A helical surface that mixes greasy patches with charged and polar groups sets a binder a chemical problem: how do you cover the hydrophobic parts without stranding their neighbors away from water? Here that surface belongs to a spore coat protein from Bacillota, and the binder is an antibody Fv. Every structure and outcome below is a computer prediction, with nothing measured at the bench.

Target: MNSKAQLTPHEMLELHEIIRSEALCSKKIQTTLAIVDDPDLRSFMQLSLQSKKDTLTQYQALYNQVTQQQ

Starting design: VH: EVQLQQSGAELVRPGALVKLSCKASGFTFTSYLLHWVKQRPEQGLELIGWINPGNGNTIYDPKFQDKASITADTSSNTAYLQLSSLTSEDTAVYYCARYWVFALDYWGQGTTLTVSS VL: DIKMTQSPSSMSASLGESVTITCKASRDIKGELSWYQQKPWKSPKTLIYYAELLADGVPSRFSGSGSGQDYSLTISSLESDDTATYYCLQSDGNLATFGSGTKLELK

Predicted structure:
Amino acid sequence: MNSKAQLTPHEMLELHEIIRSEALCSKKIQTTLAIVDDPDLRSFMQLSLQSKKDTLTQYQALYNQVTQQQ
Amino acid sequence: EVQLQQSGAELVRPGALVKLSCKASGFTFTSYLLHWVKQRPEQGLELIGWINPGNGNTIYDPKFQDKASITADTSSNTAYLQLSSLTSEDTAVYYCARYWVFALDYWGQGTTLTVSS
Amino acid sequence: DIKMTQSPSSMSASLGESVTITCKASRDIKGELSWYQQKPWKSPKTLIYYAELLADGVPSRFSGSGSGQDYSLTISSLESDDTATYYCLQSDGNLATFGSGTKLELK
Repeated sequence: MNSKAQLTPHEMLELHEIIRSEALCSKKIQTTLAIVDDPDLRSFMQLSLQSKKDTLTQYQALYNQVTQQQ
Repeated sequence: EVQLQQSGAELVRPGALVKLSCKASGFTFTSYLLHWVKQRPEQGLELIGWINPGNGNTIYDPKFQDKASITADTSSNTAYLQLSSLTSEDTAVYYCARYWVFALDYWGQGTTLTVSS
Repeated sequence: DIKMTQSPSSMSASLGESVTITCKASRDIKGELSWYQQKPWKSPKTLIYYAELLADGVPSRFSGSGSGQDYSLTISSLESDDTATYYCLQSDGNLATFGSGTKLELK
């Protein structure tokens, strides 16, 4: 991502809220995995969780880069 | 398994320079900010600064601006903390830690630096 | 520069009790606060991030709450393994700031 990108204050707040929302969703998946026994459902949920963590990493990196440039 | 393996303890004299290392494994090194944290026994945890290994950008607490230099080598997945003009105030344990989702989610084991005359 | 005021500096409590540790920021930090547990001779361990979200592998007897400037960590049903120093961290600015720490001892 180009580190020269700039976001408005509103866009920065929206990115922050997306990060929080995705973190909460990841937590709910992880909590639910503690009680799910079906192996196919567990496998799907574990892949889903990893995909969300990867997306969170990308959002966090972007948020940090654009806030640094302010 | 995510790991941050730090270099061994250092005993140095005042006025010297030291370079501490933090080797990352188990995650994509360039995707996370790495923080350096100082802890004196009588004082709590203090942020020194951080580096984005993906682009080399650094931010320092003003208190450490003239004391510390943070670098990263993406070929070896290693971050470094260099401390200059050492005094007894620099005697501390130094941690590296990975930043994720507004928190430091993984920590190195710490490196003890002792500055003694 | 954001100042964090953590209290109390130390406390003693008995097994099975509930304790609360507080952190106050010098300005609104929008929930960007995390909590850490540190045992002697060990590196810190992440307990809570984003004020209230429990980190992976952390028991649910740890909980975080707060907004704006005022945040707390509550530890219910204390176990002997909870003897440690606890720190908060704000991450709203470009630079994080730690609270001064709270030493918790079991009687």

Numbering runs sequentially along each chain, not by an antibody scheme. Each mutant is made from the current lead and compared with it, and only improvements are carried forward.

## Mutant 1: Aspartate to tyrosine

Q: Light-chain Asp56 forms a salt bridge with target Lys53 and a hydrogen bond with target Gln30. Does D56Y reduce the binder's hold?

A: Yes, the predicted hold is reduced. The mutant has no reliable pose, so its contacts are unknown, but a neutral tyrosine cannot replace the charge pairing with lysine.

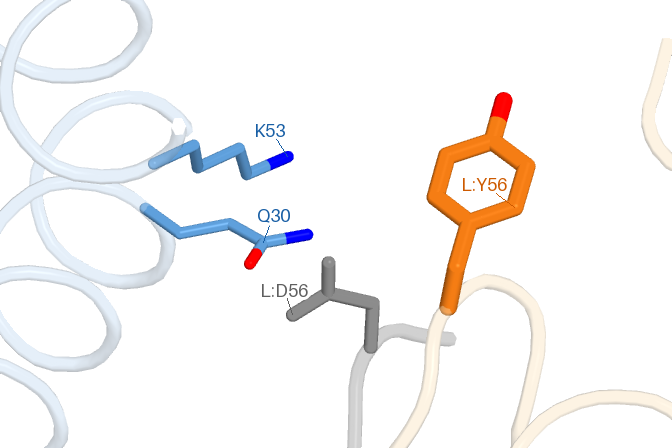
Light-chain D56Y beside target Gln30 and Lys53, with the old side chain gray, the new one orange and target residues blue. Throughout, dashed lines are the polar contacts of just the one model drawn; the text counts only contacts that most of the models share.

## Mutant 2: Involving the framework

Q: Light-chain Tyr49 only grazes target Ala23, while Asp56 engages target Gln30 and Lys53. Does Y49N/D56Y hurt binding?

A: Yes, it hurts predicted binding. The pose is again uncertain, and the framework edit evidently does not make up for losing the aspartate.

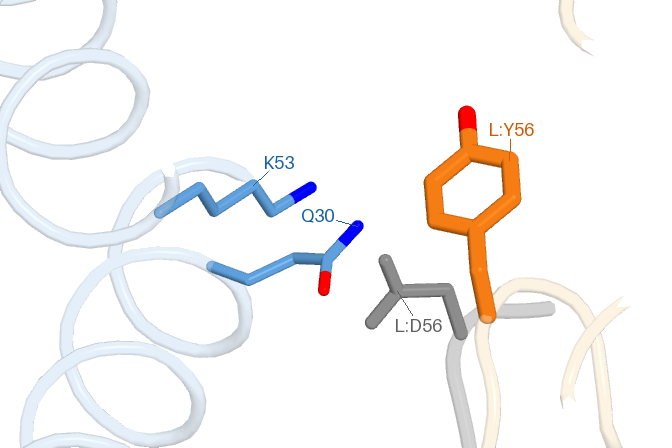
Light-chain D56Y near target Gln30 and Lys53, with the mutant overlaid on the earlier pose.

## Mutant 3: Two phenylalanines

Q: Light-chain Leu54 hydrogen-bonds through its backbone to target Lys27, and Tyr49 brushes target Ala23. Would Y49F/L54F tighten or loosen the grip?

A: Likely neither: predicted binding is about the same, so neither edit is kept. Light-chain Phe49 makes no lasting contact, while Phe54 rests against target Gln30 and bonds to it through the backbone. Light-chain Lys30 gains a backbone bond to target Arg20. Gains and losses may cancel.

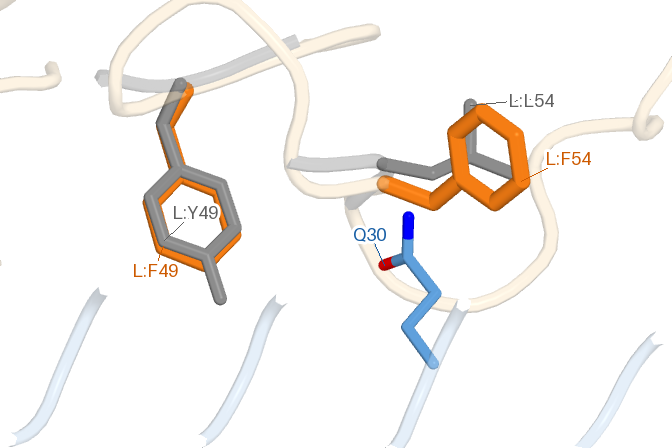
Light-chain Y49F/L54F with target Gln30, the old binder overlaid on the new pose.

## Mutant 4: Swapping neighbors

Q: Heavy-chain Tyr32 lies against target Thr57 and hydrogen-bonds to it, while Ser31 skims target Thr57 and Ala61. Which binds more strongly, S31Y/Y32S or the current lead?

A: The current lead, by prediction. No dependable pose emerges, but perhaps the ring cannot do the same job from one position over.

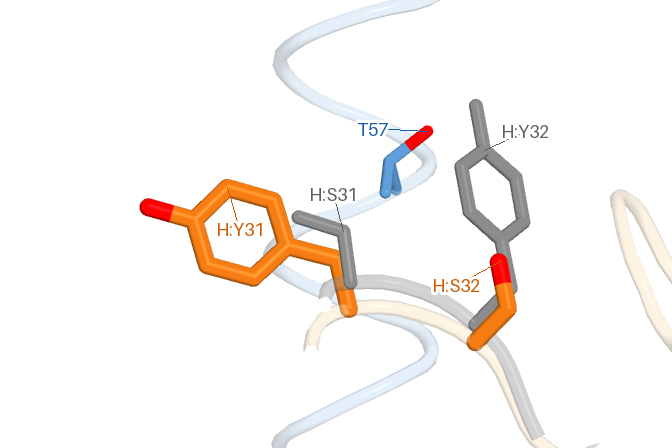
Heavy-chain S31Y/Y32S near target Thr57, with the mutant overlaid on the earlier pose.

## Mutant 5: An acid in CDR-H3

Q: Heavy-chain Val101 nestles against target Leu56, and its backbone bonds to target Gln60. Does V101E reduce the hold?

A: Yes, the modelled hold weakens. The mutant cannot be placed with confidence. Pressing a carboxylate against leucine would plausibly cost it its water for little return.

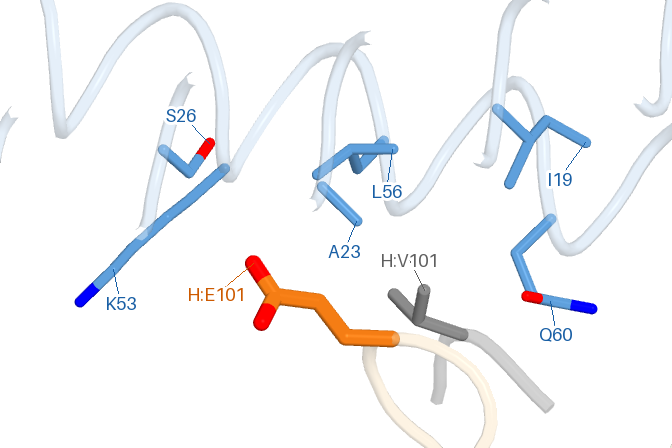
Heavy-chain V101E among target Ile19, Ala23, Ser26, Lys53, Leu56 and Gln60.

## Mutant 6: Branched side chains

Q: Light-chain Leu54 makes a backbone bond to target Lys27, and Asp56 meets target Gln30 and Lys53. Does L54V/D56I hurt binding?

A: Yes, computed binding suffers. There is no trustworthy pose. Losing the acid is again a suspect, although the two edits cannot be separated.

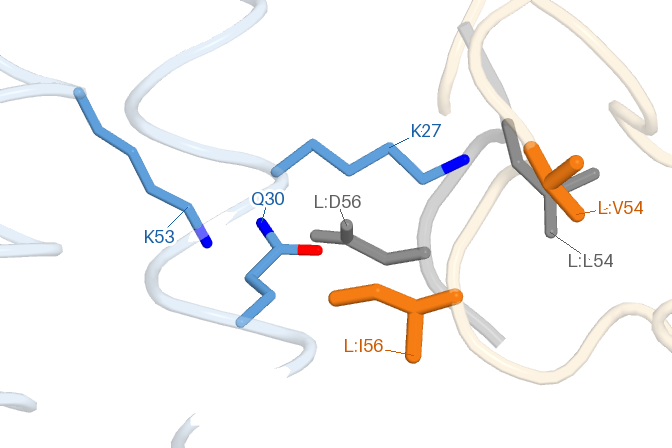
Light-chain L54V/D56I with target Lys27, Gln30 and Lys53.

## Mutant 7: Valine to tyrosine

Q: Back at heavy-chain Val101, which touches target Leu56 and Gln60, would V101Y tighten or loosen the grip?

A: Loosen it, the prediction says, and the pose is unresolved. With both glutamate and tyrosine losing, this spot seems to prefer something compact and nonpolar.

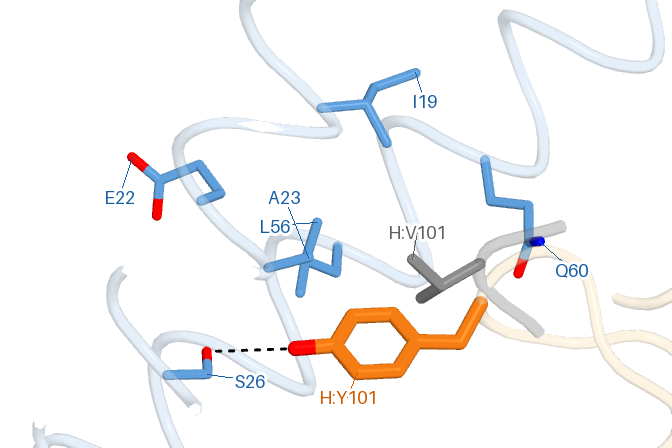
Heavy-chain V101Y among target Ile19, Glu22, Ala23, Ser26, Leu56 and Gln60.

## Mutant 8: From ring to charge

Q: Heavy-chain Phe102 sits against target His16, Ile19 and Tyr63, with a backbone bond to target Gln60. How does F102R rank against the current lead?

A: The current lead, still the starting design, is predicted to bind more strongly. The mutant finds no convincing pose. A flexible, charged arginine is probably a poor match for this largely aromatic and hydrophobic patch.

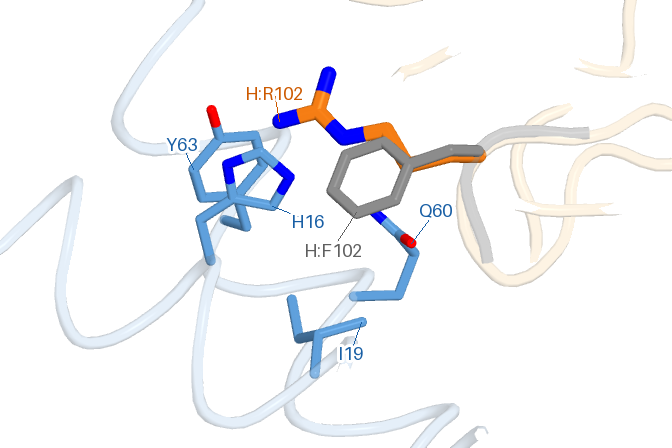
Heavy-chain F102R overlaid on the earlier pose, with target His16, Ile19, Gln60 and Tyr63.

## Mutant 9: A smaller ring

Q: Heavy-chain Tyr32 both touches and hydrogen-bonds to target Thr57. Does Y32H reduce the hold?

A: No, the predicted hold becomes firmer, making this the current lead. Heavy-chain His32 keeps the packing without the hydrogen bond, and light-chain Tyr50 gains contact with target Ile19. The smaller ring may let the surfaces settle together better.

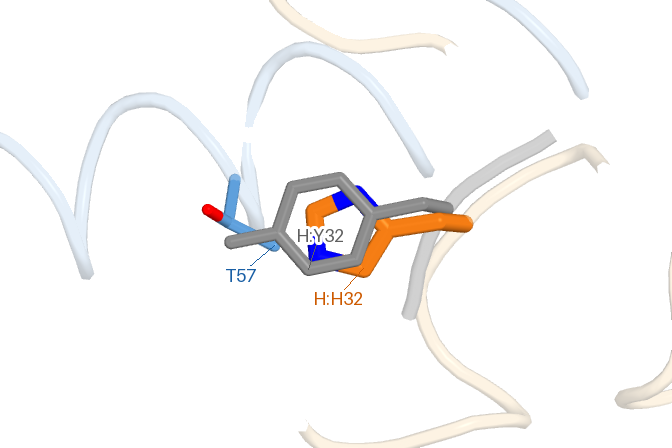
Heavy-chain Y32H beside target Thr57.

## Mutant 10: Proline in CDR-H3

Q: Heavy-chain Phe102 meets target His16, Ile19 and Tyr63 with its ring, and target Gln60 with its backbone. Does F102P hurt binding?

A: Yes, predicted binding is far worse, with no reliable pose. Proline removes the aromatic ring and the backbone NH while constraining the loop, so it could disrupt packing and hydrogen bonding together.

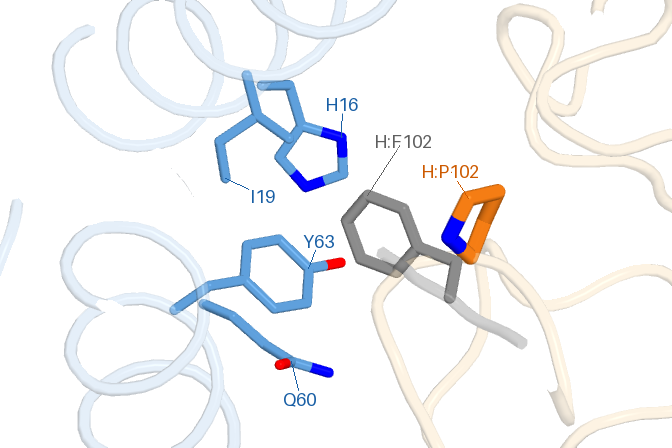
Heavy-chain F102P with target His16, Ile19, Gln60 and Tyr63.

## Mutant 11: Moving a methyl group

Q: Light-chain Leu53 covers target Ala23, Leu24 and Lys27. Would L53I tighten or loosen the grip?

A: Tighten it, as modelled, and the edit joins the current lead. Isoleucine touches the same residues, while light-chain Asp56 trades its hydrogen bond to target Gln30 for packing. These contacts do not explain the gain, though a subtly better fit might.

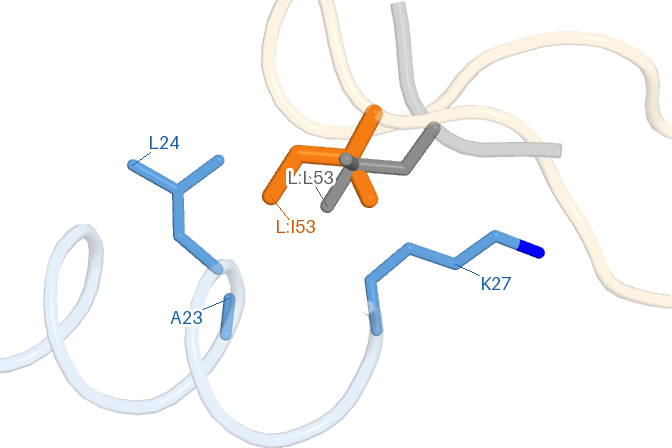
Light-chain L53I against target Ala23, Leu24 and Lys27.

## Mutant 12: Arginine and tryptophan

Q: Light-chain Tyr50 hydrogen-bonds to target His16 and lies across it, Ile19 and Arg20. Light-chain Asp56 pairs with target Lys27 and Lys53 and touches Gln30. Which binds more strongly, Y50R/D56W or the current lead?

A: The current lead is expected to. Light-chain Arg50 keeps a bond to target His16 but puts positive charge beside target Arg20. Light-chain Trp56 touches target Gln30 without the salt bridges. Either electrostatic change could be responsible.

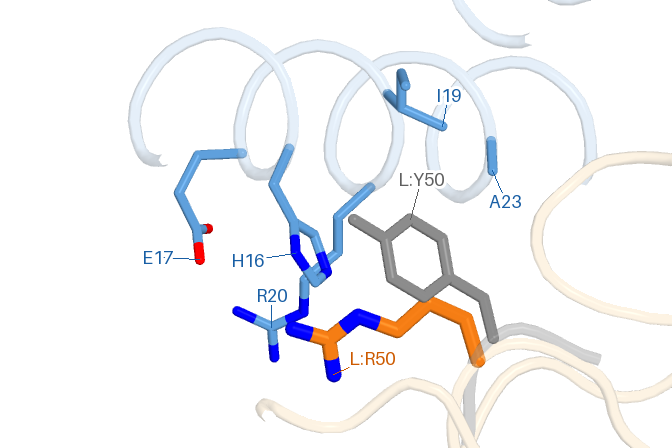
Light-chain Y50R among target His16, Glu17, Ile19, Arg20 and Ala23.

## Mutant 13: Leucine and glutamate

Q: Heavy-chain Ser31 hardly reaches target Thr57, and light-chain Tyr50 contacts target His16, Ile19 and Arg20. Does heavy-chain S31L/light-chain Y50E reduce the hold?

A: No, the computed hold is firmer, and both edits are kept. Heavy-chain Leu31 leans on target Thr57 and Ala61. Light-chain Glu50 bonds to target His16 and forms a salt bridge with target Arg20. Heavy-chain Asn52, Asn55 and Asn57 also gain hydrogen bonds to target Gln68. Charge pairing and added packing may both help, but neither edit is tested alone.

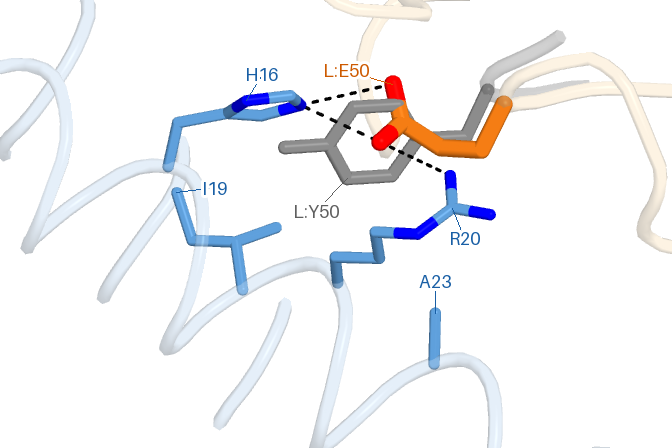
Light-chain Y50E with target His16, Ile19, Arg20 and Ala23.

## Mutant 14: Serine and tyrosine

Q: Light-chain Lys30 touches target Leu13, and Glu50 engages target His16 and Arg20. Does K30S/E50Y hurt binding?

A: Yes, predicted binding drops. Light-chain Ser30 merely brushes target His16, while Tyr50 recovers contact with target Ile19 but gives up the salt bridge. Heavy-chain Asn52 and Asn55 lose their bonds to target Gln68. This fits a useful role for the glutamate, though losing the lysine may matter too.

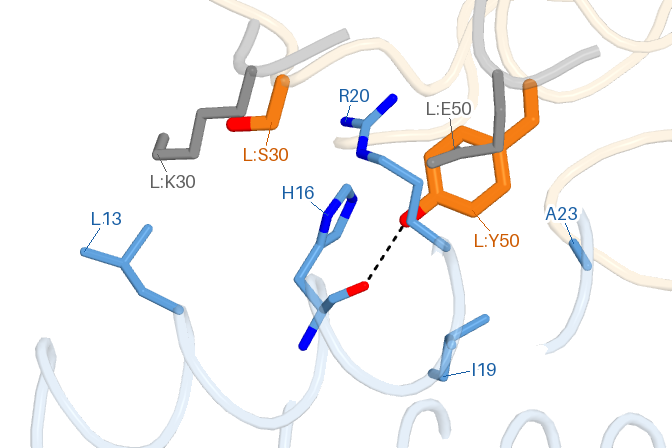
Light-chain K30S/E50Y with target Leu13, His16, Ile19, Arg20 and Ala23.

## Mutant 15: Valine and proline

Q: Heavy-chain Asn52 hydrogen-bonds to target Gln68, while light-chain Asp56 pairs with target Lys53 and touches Gln30. Would heavy-chain N52V/light-chain D56P tighten or loosen the grip?

A: Loosen it greatly, by prediction. The valine scarcely meets target Gln68, and heavy-chain Asn55 loses its bond there too. The proline still touches target Gln30 but offers no charge. Removing polar anchors in two places probably compounds the cost.

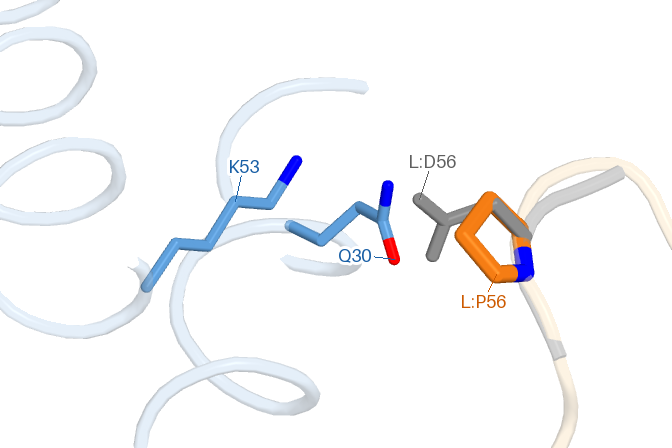
Light-chain D56P beside target Gln30 and Lys53.

## Mutant 16: Alanine and methionine

Q: Heavy-chain Leu33 rests on target Asn64, and light-chain Glu32 on target His16. How does heavy-chain L33A/light-chain E32M rank against the current lead?

A: The mutant is predicted to bind more strongly and takes over. The methionine spans target His16 and Tyr63. The alanine only grazes target Asn64, but heavy-chain Trp50 now reaches it, and heavy-chain Ile59 meets target Gln68. Alanine may make room for its neighbors while methionine suits the aromatic patch, though their shares are unknown.

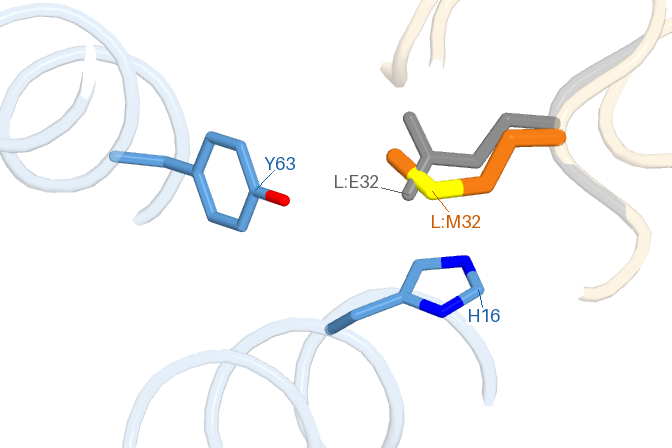
Light-chain E32M beside target His16 and Tyr63.

## What this target wants

The best design overall is mutant 16, carrying heavy-chain S31L/Y32H/L33A and light-chain E32M/Y50E/L53I. Its interface is confidently modelled, and its predicted binding is far better than the starting design's.

Final design: VH: EVQLQQSGAELVRPGALVKLSCKASGFTFTLHALHWVKQRPEQGLELIGWINPGNGNTIYDPKFQDKASITADTSSNTAYLQLSSLTSEDTAVYYCARYWVFALDYWGQGTTLTVSS VL: DIKMTQSPSSMSASLGESVTITCKASRDIKGMLSWYQQKPWKSPKTLIYEAEILADGVPSRFSGSGSGQDYSLTISSLESDDTATYYCLQSDGNLATFGSGTKLELK

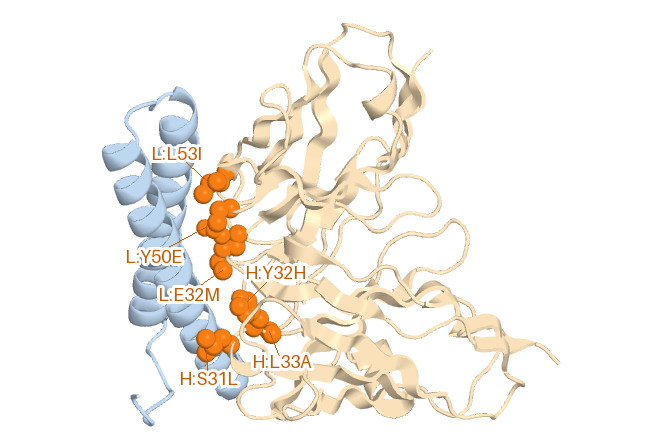
The final complex, with the target pale blue, the binder pale orange and side chains that differ from the start as orange spheres.

The predictions favor a hydrophobic CDR-H3 core: compact heavy-chain Val101 on target Leu56, and aromatic heavy-chain Phe102 among target His16, Ile19 and Tyr63, both with backbone bonds to target Gln60. Heavy-chain Trp100 packs alongside, though no mutant tests it.

Around that core, they favor acids facing the target's positive charges: light-chain Glu50 and Glu52 at target Arg20, and light-chain Asp56 at target Lys27 and Lys53. Every mutant replacing that aspartate fares worse, although only D56Y isolates it. The heavy-chain CDR-H2 asparagines supply another polar anchor at target Gln68.

Histidine at heavy-chain 32 and isoleucine at light-chain 53 each improve predicted binding as single edits, whereas heavy-chain Leu31 and Ala33 and light-chain Met32 and Glu50 are supported only by paired edits. The predictions argue against charge or bulk at heavy-chain 101, arginine or proline at heavy-chain 102, loss of the acid at light-chain 56 and, more tentatively, positive charge beside target Arg20.